Designing a nanobody against 2-C-methyl-D-erythritol 2,4-cyclodiphosphate synthase

Target, from Anaplasma phagocytophilum: MGYLGMPFRVGMGFDVHRFTESREEGQYIPICGIKVAHTQGIVAHSDGDVALHALTDALLGCMGEGSIGQHFPNSDPQWKNASSSYFLLEAQKKAAAKSYAILNFDVTIVCEQPKIMPHVPKMKEFLSKLLDVDVSQMNIKAVTTEKLGFLGRGEGIAAHAVLMCYRV

Starting nanobody: QVQLVESGGGLVQPGGSLRLSCAASGFDFDSEDVRRSGWFRQAPGQGLEAVAAIQQVGGITYYADSVKGRFTISRDNSKNTLYLQMNSLRAEDTAVYYCAANTRRGGPGFRDFDYWGQGTLVTVSS

This is the structural model for those sequences.
């Protein structure tokens, strides 16, 4: 049955990555599984998709399984250059083993650049196919920090995710 | 037109094993349009119970608590066939077993299966 007799669990995740200091034309960074044009790269051990990392942490949080770093530590060379989709699917597998499926989730991406909203339809389609959920089960939105702090200075990109699972 | 056809049901003693098969035609279990495929069962006078499901992406499996460790769902894409291996069968497993698919044309819920087979009877009795 559900957790403490309730069929629902909630988790949240947060992740942030630094942009590279160098700027070059023709670069792309992964955000919610979509290659998005940006003049700076991501400094990360994996592919650096902050939104997929935040979703992974939210799923692990639903299950009380800790964080992405506990399961896929940067010190372990088998995860070097690993796809963030793999981490997310592994977290979904852990939830499924406890008989929990994704109910819905909400992702907030925080950056001044690149502009996120034009890519949201493709991000939703990607996540819908990756997780075998419907686009009505997700929301993706973006904000800036109004040029405040390191995100406002364009030094990196962050993502928050909140995800609800339910007992199947 | 889509068809799901179950086979492999029958009479078996407690502790025995059966393997159910579900052959699909008119669609592929590995299609992007399929979210999940699965097995449901209905004992006489009871409602439908979800037994097991397998996601299209990543092959992630879900099981009812009553069958975990005893039943295994799998998919053979080359034969377009879904399987349910049932081990350590109990009298309580007696039911009609249905193969089903949840596609993107169906509802968004985990259990919103829109294609169904006609069922195969499994009887577990001494």

Numbering runs sequentially along each chain, without an antibody scheme. At the start, the binder's CDR2 loop lies against the target's helical residues L89, Q92, K93 and A96. CDR1 and CDR3 meet a charged patch around target K129, D132 and D134, and CDR3 also reaches target Y166 and V168. All structures and outcomes here are computed, not measured in a laboratory.

1. R105S, G106T and G109I alter CDR3, where R105 and G106 have no stable target contact and G109 grazes target Y166. Is this variant predicted to improve on the starting design?

Result: Yes, it is a predicted improvement, and all three replacements are kept. Binder T106 rests against target D132, V133 and D134, hydrogen-bonding to the backbone of V133 and D134. Binder I109 meets target A101 and V168 and forms a backbone hydrogen bond to Y166, while binder S105 brushes target D134. Side chains in place of glycines may fill empty space, but no replacement can be credited alone.

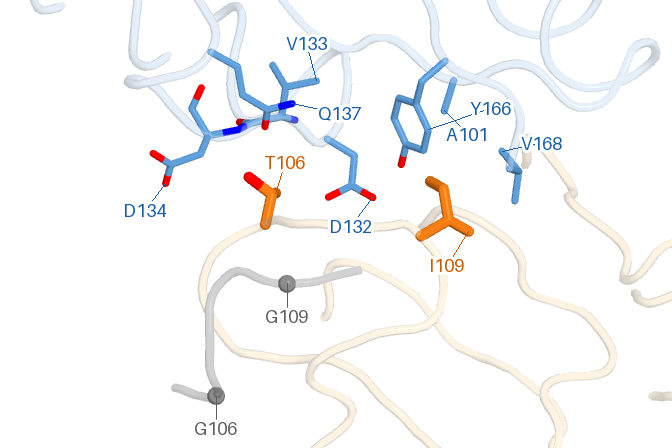
G109I and G106T near target A101, D132, D134, Y166 and V168, with the old binder laid onto the new pose (old side chains gray, new ones orange, target residues blue). The close-ups each come from a single predicted structure, whose polar contacts are dashed; the text counts only contacts that most of the models share.

2. I60T changes a CDR2 residue lying against target Q92 and K93. Is the variant expected to hold the target more tightly than the best design so far?

Result: Seemingly yes, by prediction, and I60T is kept. Threonine touches the same residues, and the backbone of binder G58 gains a hydrogen bond to target K93, while binder I109 loses target V168. A smaller side chain may let this loop settle against the helix.

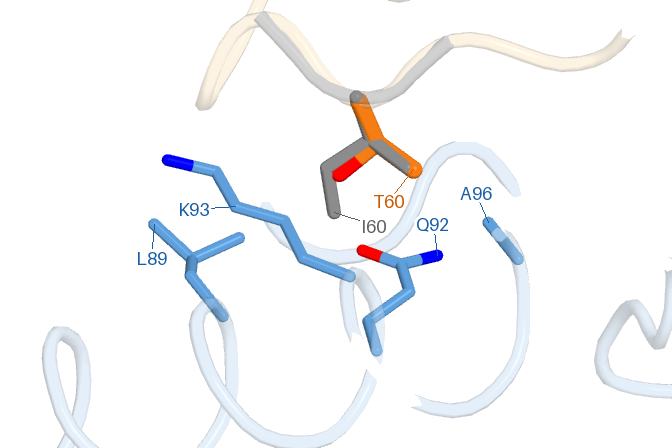
I60T beside target L89, Q92, K93 and A96.

3. F29L changes a CDR1 residue with no lasting target contact, and P108G changes a CDR3 residue that now just brushes target Y166. How is the variant predicted to bind compared with the best design so far?

Result: Slightly more tightly in the prediction, so both are kept. Binder L29 still has no partner, and G108 still brushes target Y166. The contacts do not explain the small gain.

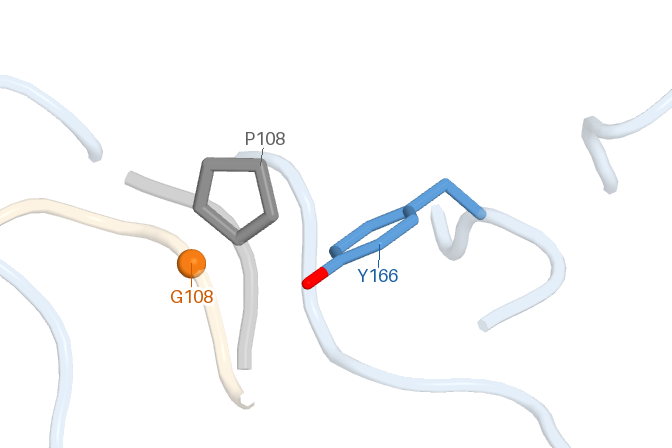
P108G beside target Y166.

4. D28S in CDR1 and R111A in CDR3 remove charged side chains that have no steady hold on the target. Do they leave predicted binding better or worse than in the best design so far?

Result: Neither; predicted binding is about equal, and they are not kept. Neither new residue engages the target, and contacts shift elsewhere without net benefit. These charges probably matter little to the interface.

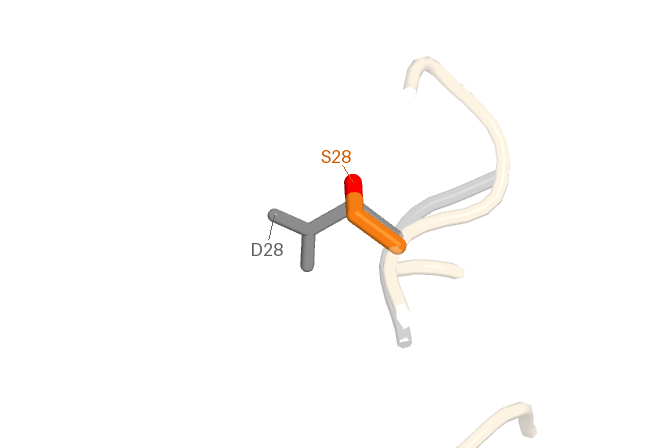
D28S, with no target residue close enough to draw.

5. Q55H and Y62F alter CDR2. Binder Q55 hydrogen-bonds to target Q92 and touches D132, while binder Y62 lies against target A96, A101 and V168. Is this pair predicted to gain affinity?

Result: No, it sharply reduces predicted affinity and is dropped. No reliable pose emerges, so new contacts cannot be read. Histidine's ring may fit poorly, or the tyrosine hydroxyl may matter; this trial cannot separate the two.

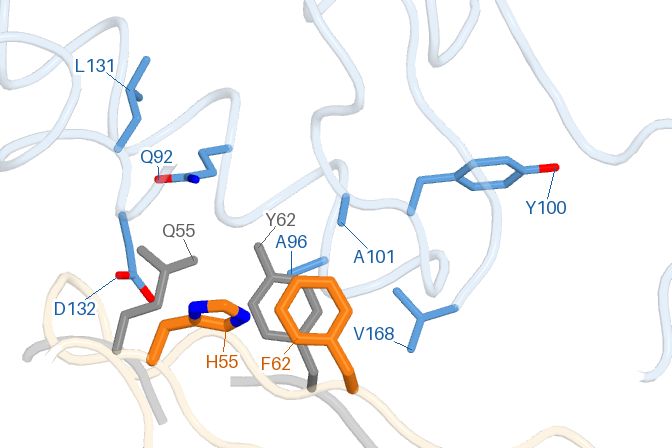
Y62F and Q55H with target Q92, A96, A101, D132 and V168.

6. G107N adds a side chain in CDR3, where glycine lightly touches target D134, Q137 and Y166. Is the predicted effect on affinity positive, negative or null?

Result: About null as computed, and G107N is not kept. Asparagine meets and hydrogen-bonds to target Q137, but binder T60 loses target Q92 and binder I109 loses target A101. The gain and losses may cancel.

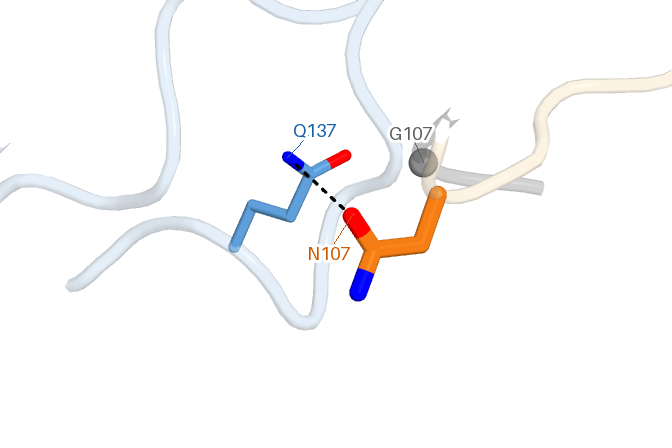
G107N beside target Q137.

7. T60Y puts an aromatic ring where the binder's threonine meets target Q92 and K93. Is it predicted to improve on the best design so far?

Result: No, it is a large predicted step backward and is dropped. The pose is too uncertain to assign contacts. Tyrosine is plausibly too bulky for this spot against the helix.

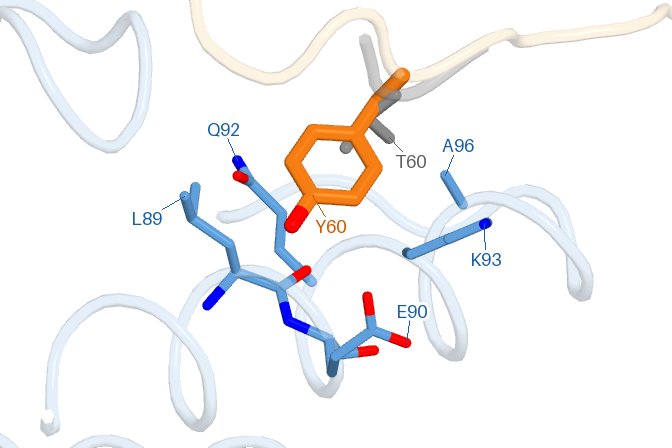
T60Y with target L89, E90, Q92, K93 and A96.

8. Q55I replaces the binder glutamine that bonds to target Q92 and touches D132, and T61A trims a CDR2 residue grazing target A96. Is the variant expected to hold the target more tightly?

Result: Seemingly not; its modelled grip loosens, and both are dropped. Binder I55 lies against target L131 and D132 without the bond to Q92, while binder A61 still grazes target A96. Binder G58 loses its bond to target K93. Isoleucine may nudge the loop out of place, though T61A could contribute.

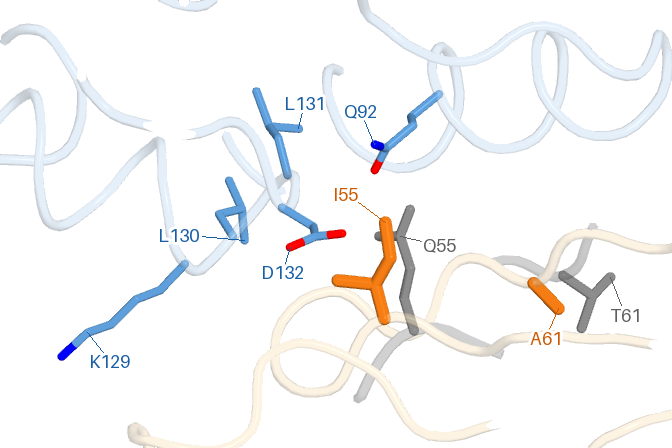
Q55I and T61A with target Q92, L131 and D132.

9. N102A shortens a CDR3 residue with no consistent target contact. How is the variant predicted to bind compared with the best design so far?

Result: Slightly more tightly as modelled, and N102A is kept. Alanine has no target partner either, but binder S105 now hydrogen-bonds to target D132 and rests against D132 and V133. The effect is probably indirect, through the shape of the loop.

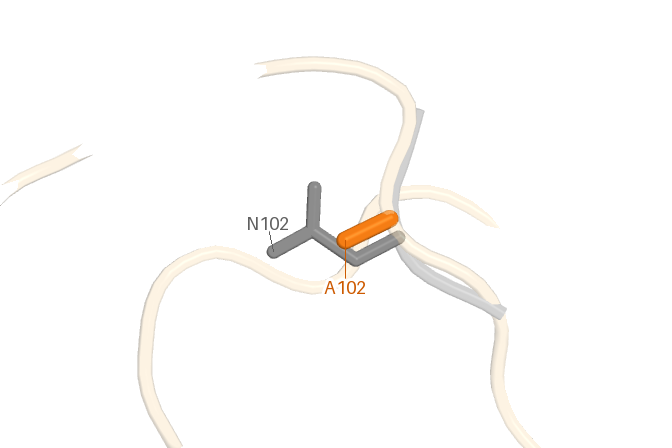
N102A, with no target residue near enough to show.

10. Q55S shortens the binder residue contacting target Q92 and D132. S105Y enlarges the one that bonds to target D132 and nestles against D132, V133 and D134. Do they leave predicted binding better or worse?

Result: Worse by prediction, and both are dropped. Binder S55 keeps target D132 but loses Q92. Binder Y105 touches target K129 and D134, giving up D132 and V133, while binder R35 gains contacts with target D132. Serine may be too short at 55, or tyrosine too large at 105.

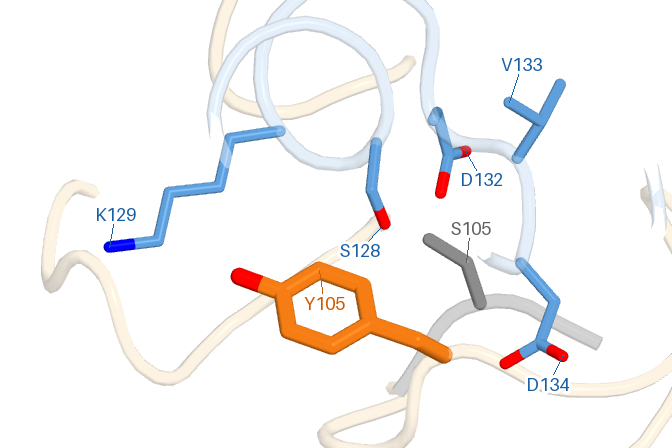
S105Y with target S128, K129, D132, V133 and D134.

11. T106D puts a negative charge in CDR3, where threonine by now only skims target D134 and Q137. Is this replacement predicted to gain affinity?

Result: No, predicted affinity is essentially unchanged, and it is not kept. Aspartate makes no stable contact. Binder S105 gains a backbone hydrogen bond with target D134, and binder F110 loses target V168. The new charge may be tolerated because it stays clear of the acidic patch.

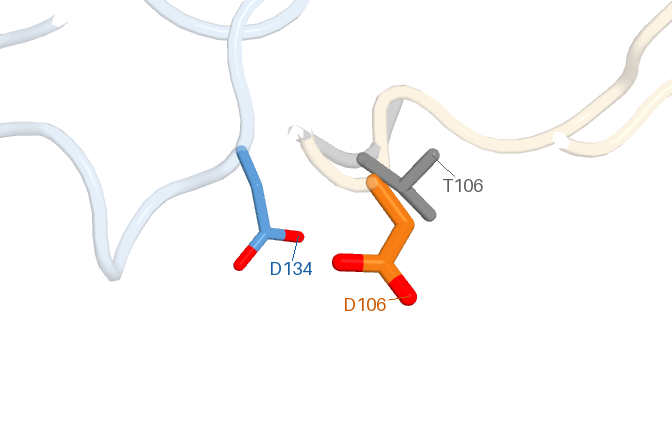
T106D beside target D134.

12. Q55L places a nonpolar side chain of similar size where the binder's glutamine bonds to target Q92 and touches D132. Is the predicted effect on affinity positive, negative or null?

Result: Roughly null as computed, and Q55 stays. Leucine keeps the contact with target D132, which binder R36 now also leans on, but cannot bond to target Q92. That hydrogen bond therefore seems dispensable, and its loss alone is unlikely to explain trials 8 and 10.

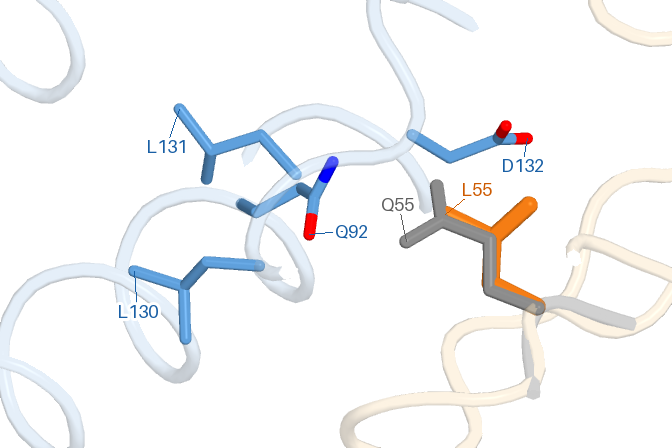
Q55L with target Q92, L130, L131 and D132.

13. T60I restores the original isoleucine where the binder's threonine touches target Q92 and K93. Is it predicted to improve on the best design so far?

Result: No, the prediction is roughly equal, and T60 stays. Isoleucine touches the same residues, and binder G58 loses its bond to target K93 at no evident cost. Threonine's advantage in trial 2 may depend on the surrounding sequence.

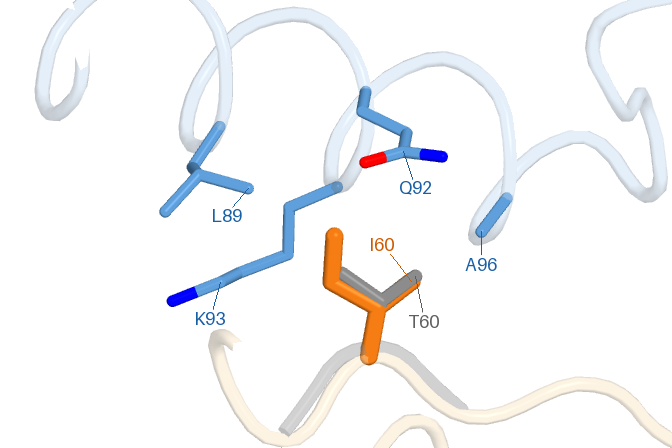
T60I beside target L89, Q92, K93 and A96.

14. Q55I, T60I and T61A come together in CDR2. The old residues respectively contact target Q92 and D132, touch Q92 and K93, and graze A96. Is the variant expected to hold the target more tightly?

Result: Seemingly not; its computed grip loosens, and all are dropped. Binder I55 meets target L131 and D132, binder I60 adds target L89, and binder A61 still grazes target A96. Binder G58 trades its bond to target K93 for one to L130. Since T60I alone is neutral, Q55I or T61A is the likelier cause.

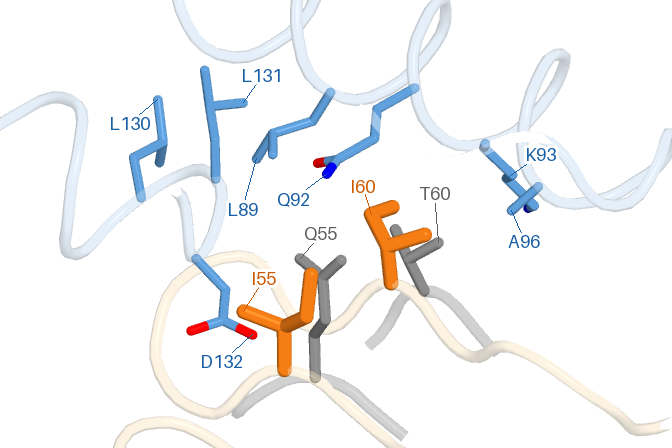
Q55I and T60I with target L89, Q92, K93, L131 and D132.

15. Q55I is paired with T106I. Binder Q55 contacts target Q92 and D132, and binder T106 skims target D134 and Q137. How is the variant predicted to bind compared with the best design so far?

Result: More weakly in the prediction, so both are dropped. Binder I106 rests on target D134, binder I55 again meets target L131 and D132, and binder G58 loses target K93. Q55I is never tested alone, but it recurs in three setbacks. Unlike leucine, isoleucine branches next to the backbone, which may strain this loop.

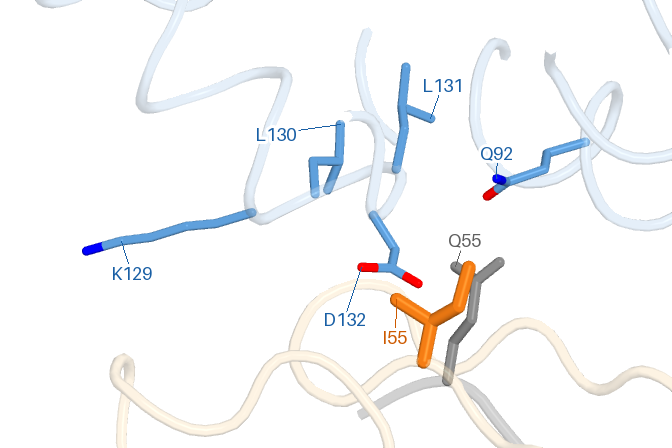
Q55I with target Q92, K129, L130, L131 and D132.

The best design overall comes from trial 9 and is predicted to bind far better than the start. It carries F29L, I60T, N102A, R105S, G106T, P108G and G109I.

Final sequence: QVQLVESGGGLVQPGGSLRLSCAASGFDLDSEDVRRSGWFRQAPGQGLEAVAAIQQVGGTTYYADSVKGRFTISRDNSKNTLYLQMNSLRAEDTAVYYCAAATRSTGGIFRDFDYWGQGTLVTVSS

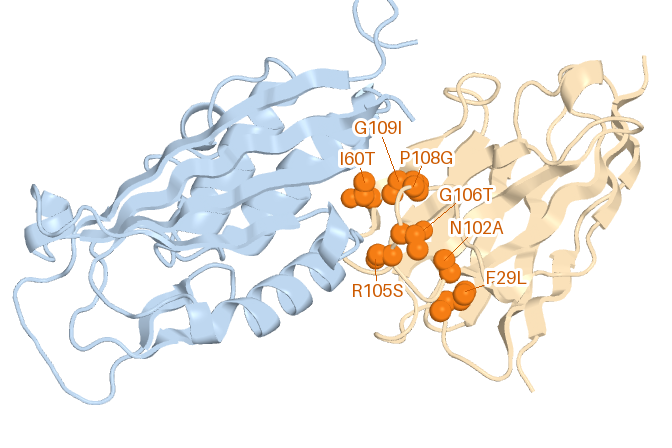
The final complex, with the target pale blue, the binder pale orange and side chains that differ from the start as orange spheres.

The predictions favor a compact CDR2 against the target's helix: threonine or isoleucine at binder 60, and glutamine or leucine at 55. In CDR3 they favor S105, T106 and I109 as a group, with the small, polar S105 against target D132 to D134, although binder 106 also tolerates aspartate.

The favored design also keeps contacts that no trial tests alone. Binder V57 covers nonpolar target L89 and L130, and the binder's aromatic Y62 and F110 meet target V168. Binder E32, R36 and D65 pair with the opposite charges of target K129, D132 and R167, while binder K68 hydrogen-bonds to target A97 and S99.

The predictions argue against tyrosine at binder 60. They also disfavor Q55H with Y62F, Q55S with S105Y, and every tested combination containing Q55I.